A nanobody against a DUF1214 domain-containing protein

An aspartate stood out at the binding site of this DUF1214 domain-containing protein from Hyphomicrobiales: a charged residue set among phenylalanine, leucine and methionines along a strand. All structures were computed, and every verdict on binding was a prediction from a modelled interface, not a measurement.

Target sequence: MPVSFARLNTYQLRFAPNQLPPVKGFWSLTMYDKDMFFVANPINRYSMSLRTNPVREPDGSLIIYVQNESPGPGKEANWLPAPKERFDLMMRLYWPDENTPSILDGSWIIPAITKVD

Starting nanobody: QVQLQESGGGLVQAGGSLRLSCAASGRTFSLLQMGWFRQAPGKEREFVATVTLIDGSTVYADFVKGRFTLSRDNAKNMVYLQMNSLKPEDTAVYYCGATPEILLGGAPGFWSYWGQGTQVTVSS

A model of the two together, with the target as the first chain:
């Protein structure tokens, strides 16, 4: 199974309103290539978190642009640069809210990731 | 801080079934994904099936083709792999894995905890 995302495709990762990761601390989303190395990129960005000040959509959702090329100047705050090769994304949760990882506590929905044509 | 113990492997004829179990103990409250991987002699460990514990979503390797089903018993901290229609190509050591991260593509290289493995042998 390819456990990584396809070469040169463009993806969006969307957190629905009120569906940011449920943490008392913080969360991060880190880009890795297929060999588990960081990916050199024009803006020296290797991870996204609220500390990188991504812009929310008017409805409160958060869209992260996962692609090799810039999504444009107005969207670069939300750009997580991807390599031209296959890649994976690691989400880390620091101090998860309610402090019990359980599938029965499924009130948080993992952000949707979509290929953009 | 997390220990994983697999069980349920064994010898089975082609077309048969096995149910693997993985018991997690220790500081399991931090885990966000669990799953099954396998390793045949002389080959690299490969992804079989994973579940994301927060929402119960499951991902299967393409070679599974509906033959395997991953399930979980939260109360017992158990993950199961029901393997049906087994083929000789399924012969491998099966490993339970667990991690406190969410890998959206499911790459095995970042998984934090592994069990010792359970042998599955499918005879023709």
């Amino acid at each position: 199974m390819p456990v990584s995302f396809a070469r040169l495709n463009t993806y969006q990762l969307r957190f629905a309103p009120n569906q940011l990761p449920p943490v008392k601390g913080f969360w991060s989303l880190t880009m890795y290539d297929k060999d588990m190395f960081f990916v050199a990129n024009p803006i020296n960005r290797y991870s996204m978190s609220l500390r990188t000040n991504p812009v929310r959509e008017p409805d409160g959702s958060l869209i992260i642009y996962v692609q090799n090329e810039s999504p444009g100047p107005g969207k670069e705050a939300n750009w997580l640069p991807a390599p031209k090769e296959r890649f994976d994304l690691m989400m880390r949760l620091y101090w998860p809210d309610e402090n019990t990882p359980s599938i029965l506590d499924g009130s948080w929905i993992i952000p949707a990731i979509t290929k953009v044509d | 801080q997390v220990q994983l113990q697999e069980s349920g492997g064994g010898l089975v004829q082609a077309g048969g079934s096995l149910r693997l179990s993985c018991a997690a103990s220790g500081r399991t409250f931090s885990l966000l994904q669990m799953g099954w991987f396998r390793q045949a002699p002389g080959k690299e460990r490969e992804f079989v099936a994973t579940v994301t514990l927060i929402d119960g979503s499951t991902v299967y390797a393409d070679f599974v083709k509906g033959r395997f089903t991953l399930s979980r018993d939260n109360a017992k901290n158990m993950v199961y792999l029901q393997m049906n229609s087994l083929k000789p190509e399924d012969t491998a050591v099966y490993y339970c894995g667990a991690t406190p991260e969410i890998l959206l593509g499911g790459a095995p290289g970042f998984w934090s905890y592994w069990g010792q493995g359970t042998q599955v042998t499918v005879s023709s």

That aspartate, Asp88, formed hydrogen bonds with the backbone of binder residues 105 to 107 in CDR3. Binder Ile102 and Leu104 paired backbone to backbone with target Met91 and Leu89, while CDR2 rested on target Trp108 and Ile110.

Changing Thr28 to Met in CDR1, with Thr52 to Ser and Ile54 to Tyr in CDR2, was computed to be unfavorable against the start. Thr28 had made no lasting contact, whereas Thr52 had touched target Ile110 and Ile54 target Trp108. The mutant could not be placed reliably, leaving the cause unresolved.

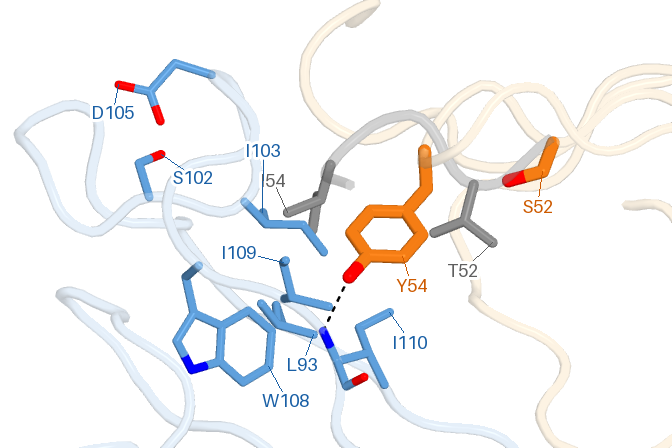
Ile54 to Tyr and Thr52 to Ser, with old side chains gray, new ones orange, and target residues including Trp108 and Ile110 blue. In every panel, a dashed line is a polar contact in that particular model; the text counts only contacts that most of the models share.

Val59 to Leu in CDR2 scored about level with the start and was not kept. Leucine lost valine's contact with target Met1, while binder Leu104 gained one with target Leu13, possibly an even trade.

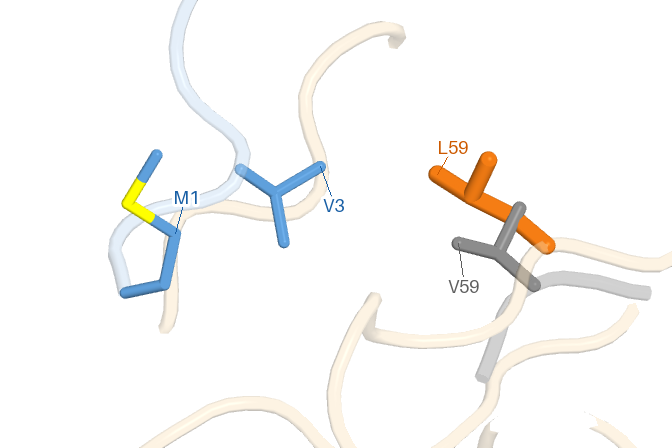
Val59 to Leu beside target Met1 and Val3.

A mutant combining Thr52 to Ile and Asp55 to Phe in CDR2 with Ala107 to Met in CDR3 was superior by the score and became the current lead. Ile52 reached target Trp108 as well as Ile110. Where Asp55 had only grazed target Ile110, Phe55 lay against target Pro22, Leu93 and Trp108. Met107 retained target Asp88 and added Lys34 and Phe87. The pose shifted, moving binder Ile54 from target Trp108 to Pro96 and Glu98. Larger nonpolar side chains plausibly covered these mostly hydrophobic surfaces better, though their separate effects were not resolved here.

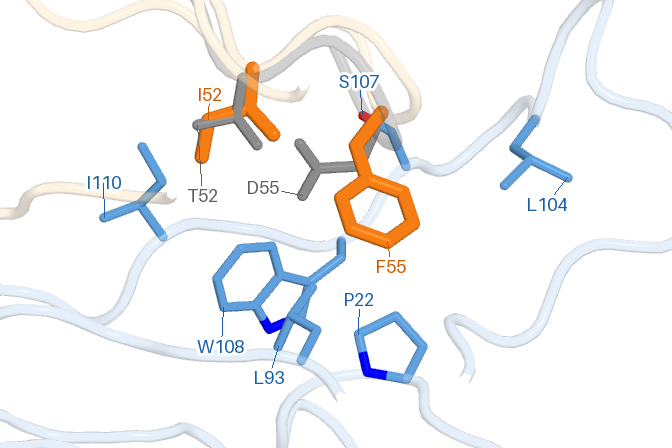
Asp55 to Phe and Thr52 to Ile near target Pro22, Leu93, Trp108 and Ile110, with the old binder laid onto the new pose.

Ser57 to Arg in CDR2, with Glu101 to Asn and Gly105 to Gln in CDR3, was inferior to the current lead by the score. Arg57 added a hydrogen bond to the backbone of target Gly106, Asn101 stayed on target Met90, and Gln105 reached target Phe87 and Ile113. Binder Val59 lost target Ile110, but the contacts did not clearly explain the decline.

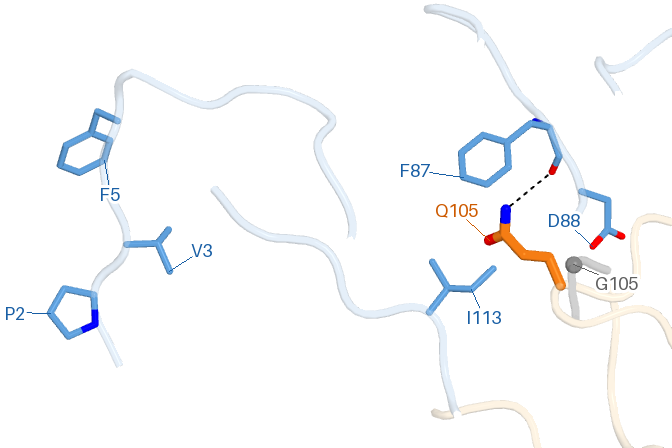
Gly105 to Gln beside target Phe87, Asp88 and Ile113.

Phe110 to Asp in CDR3 was computed to be strongly unfavorable. The ring had rested against target Tyr32, Met36 and Asp88, and the mutant had no dependable pose. Aspartate probably both removed nonpolar packing and brought a repelling charge near target Asp88.

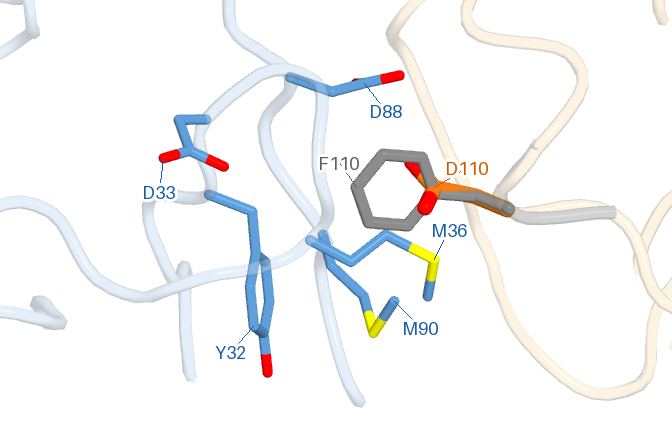
Phe110 to Asp, laid onto the earlier pose, near target Tyr32, Met36 and Asp88.

Substituting Val59 to Ile, Glu101 to Ile and Gly105 to Arg gave a mutant far inferior by the score. Val59 had touched target Met1, Pro2 and Ile110, Glu101 had touched target Met90, and the Gly105 backbone had bonded to target Asp88. Without a trustworthy model of the new complex, no single substitution could be blamed.

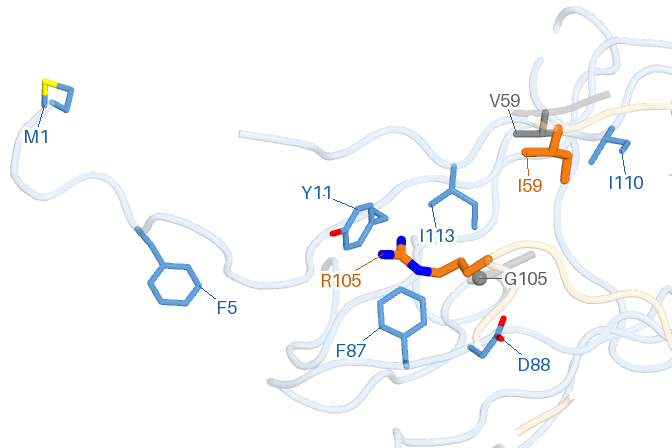
Gly105 to Arg and Val59 to Ile, with target Met1, Asp88 and Ile110.

Leu32 to Tyr in CDR1 was computed to be favorable and was carried forward. Leucine had no persistent contact in the shifted pose, whereas tyrosine reached target Pro96. Aromatic rings pack well against proline, which may explain the gain. Binder Arg72 also acquired a hydrogen bond to the backbone of target Leu104.

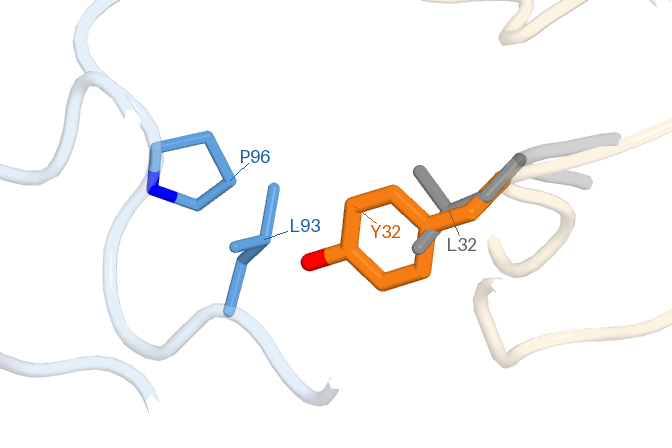
Leu32 to Tyr beside target Leu93 and Pro96.

In CDR3, Gly105 to Arg, Gly106 to Ser and Gly109 to Ser together left the score essentially unchanged, so the current lead stood. Arg105 kept its backbone bond to target Asp88 and spread across target Tyr11, Phe87 and Ile113. Binder residue 106 switched its backbone bond from target Val3 to Asp88, and Ser109 only brushed target Lys34 and Met36.

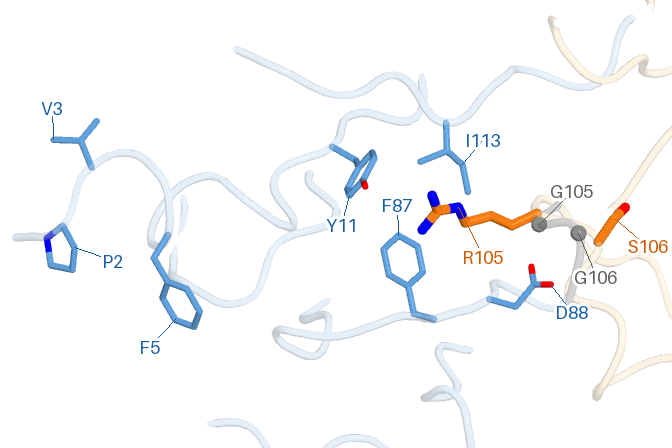
Gly105 to Arg and Gly106 to Ser near target Val3, Tyr11, Phe87 and Asp88.

On its own, Gly105 to Arg was inferior by the score. Arginine added packing against target Phe87, Asp88 and Ile113, while binder Met107 exchanged target Ser4 for Arg86. These contacts offered no clear explanation. Losing glycine's flexibility may have carried a cost that depended on the neighboring residues.

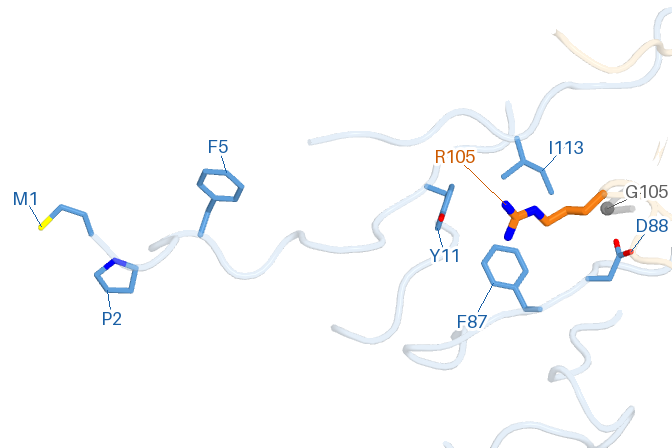
Gly105 to Arg beside target Phe87, Asp88 and Ile113.

The combination of Val59 to Leu, Gly105 to Arg and Gly106 to Ser was computed to be favorable and became the current lead. Leu59 kept target Ile110 but left Met1, Arg105 lay against target Phe87 and Ile113, and the Ser106 backbone bonded to target Asp88 in place of Val3. Binder Leu103 and Leu104 also engaged target Asp88, although binder Tyr32 lost target Pro96. Neither Leu59 nor Arg105 had helped alone in earlier backgrounds, suggesting that the gain depended on Ser106 or on the combination.

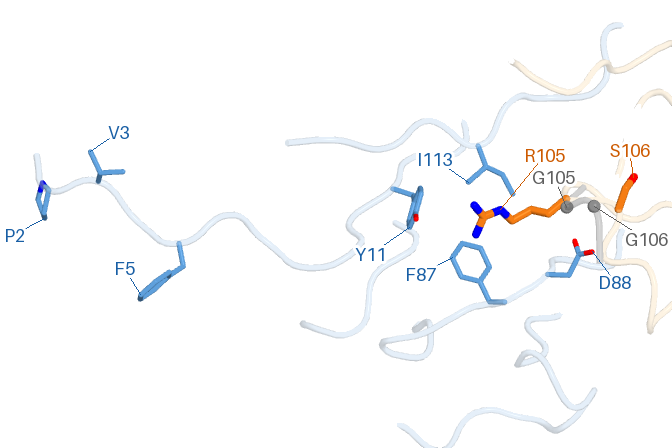
Gly105 to Arg and Gly106 to Ser with target Val3, Phe87, Asp88 and Ile113.

Gly109 to Ser alone was computed to be roughly neutral and was not retained. Glycine had skimmed target Met36, and serine skimmed target Lys34 too, apparently too lightly to matter.

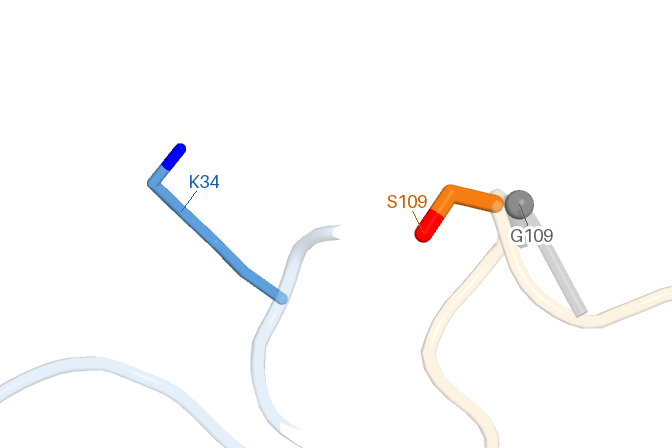
Gly109 to Ser beside target Lys34.

The CDR3 mutant carrying Ile102 to Asp, Leu103 to His and Phe110 to Tyr was far inferior by the score. Ile102 had packed against target Met91 and Leu93, Leu103 against target Asp88 and Met90, and Phe110 against target Tyr32, Met36 and Asp88. No convincing pose emerged, perhaps because more polar groups suited this largely nonpolar surface poorly.

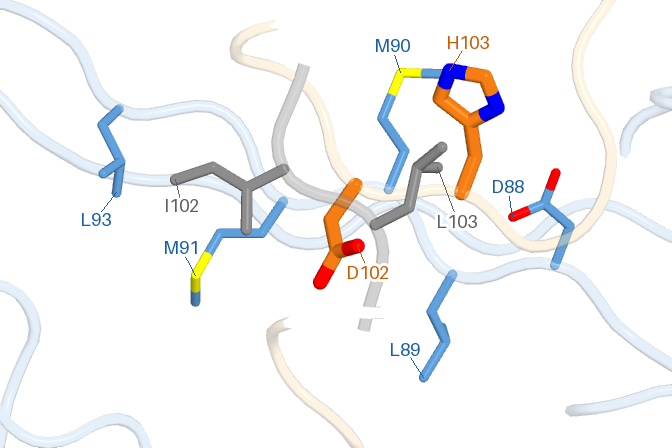
Ile102 to Asp and Leu103 to His near target Asp88, Met90, Met91 and Leu93.

Thr99 to Ser, Pro100 to Arg and Gly109 to Ser, all in CDR3, were together superior by the score and entered the current lead. Positions 99 and 100 had no stable target contact before or after, and Ser109 remained peripheral. Elsewhere, binder Phe55 gained target Pro96 and binder Arg105 gained target Tyr11. Since Ser109 alone had been neutral, the other substitutions may have acted indirectly through loop shape.

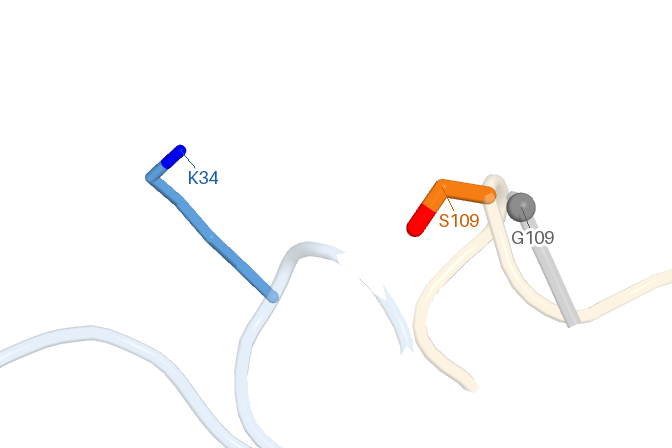
Gly109 to Ser near target Lys34.

Changing Leu104 to Ser, Ser106 to Pro and Phe110 to Ile was computed to be highly unfavorable. Leu104 had nestled among target Leu13, Leu29, Leu89 and Met91, Ser106 had bonded to target Asp88, and Phe110 had covered target Tyr32 and Met36. The mutant's placement was uncertain. Lost hydrophobic bulk, proline's lack of a backbone amide hydrogen and the missing aromatic ring could each have contributed.

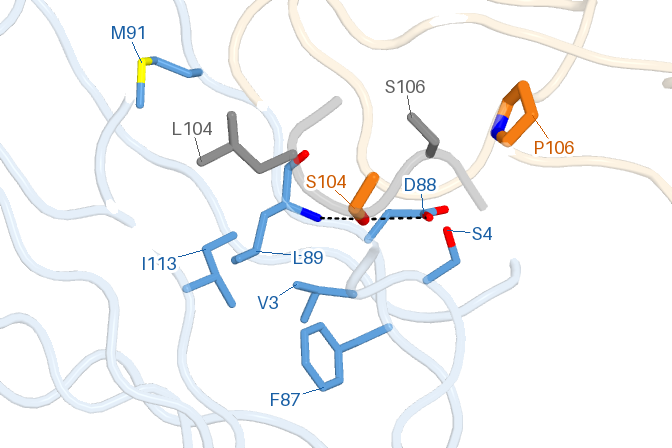
Leu104 to Ser and Ser106 to Pro near target Asp88, Leu89 and Met91.

Reverting Met107 to Ala was far inferior by the score. Methionine had contacted target Lys34, Arg86, Phe87 and Asp88, while alanine scarcely reached Arg86 and Asp88. Binder Leu103 and Leu104 also lost their contacts with target Asp88, and binder Ile52 lost target Trp108, suggesting that the long side chain had steadied the wider interface.

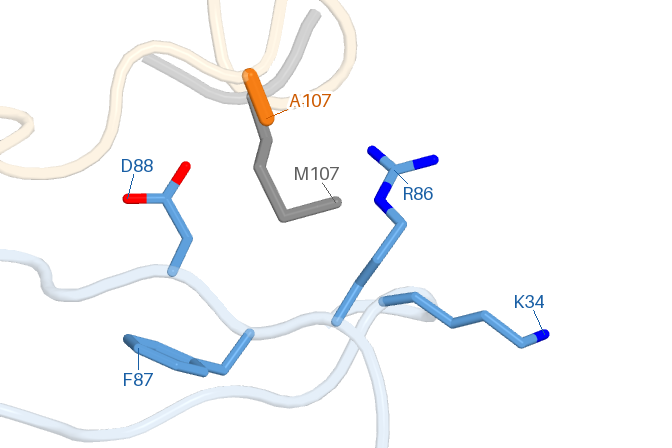
Met107 to Ala beside target Lys34, Arg86, Phe87 and Asp88.

The best design overall carried Tyr32, Ile52, Phe55, Leu59, Ser99, Arg100, Arg105, Ser106, Met107 and Ser109. It was far superior to the start by the score, with a confidently predicted interface.

Final sequence: QVQLQESGGGLVQAGGSLRLSCAASGRTFSLYQMGWFRQAPGKEREFVATVILIFGSTLYADFVKGRFTLSRDNAKNMVYLQMNSLKPEDTAVYYCGASREILLRSMPSFWSYWGQGTQVTVSS

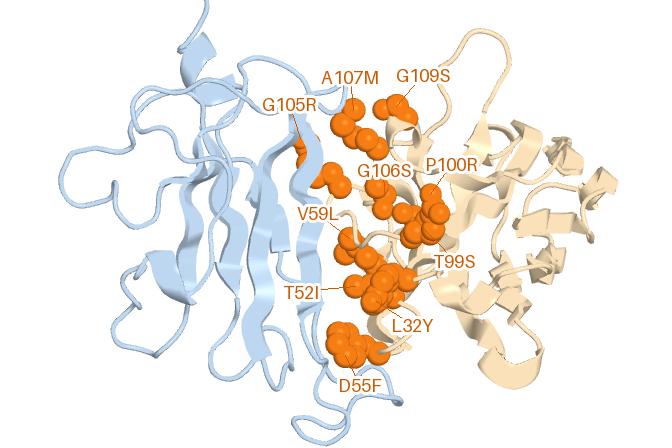
The whole final complex, with the target pale blue, the binder pale orange and side chains that differ from the start as orange spheres.

The predictions favored a CDR3 whose backbone paired with target Leu89 and Met91 and offered hydrogen bonds to target Asp88 from binder positions 104 to 107. Single substitutions supported a long nonpolar side chain at binder position 107 and phenylalanine at 110. Evidence for aliphatic residues at 102 to 104 came from contacts and combined changes, as did that for Ile52 and Phe55 around target Trp108. Tyrosine was favored at binder position 32, and Arg105 only in company with Ser106 and Leu59. The changes to avoid were shrinking residue 107, placing an acid at 110 and, less certainly, introducing polar side chains at 102 to 104 or proline at 106.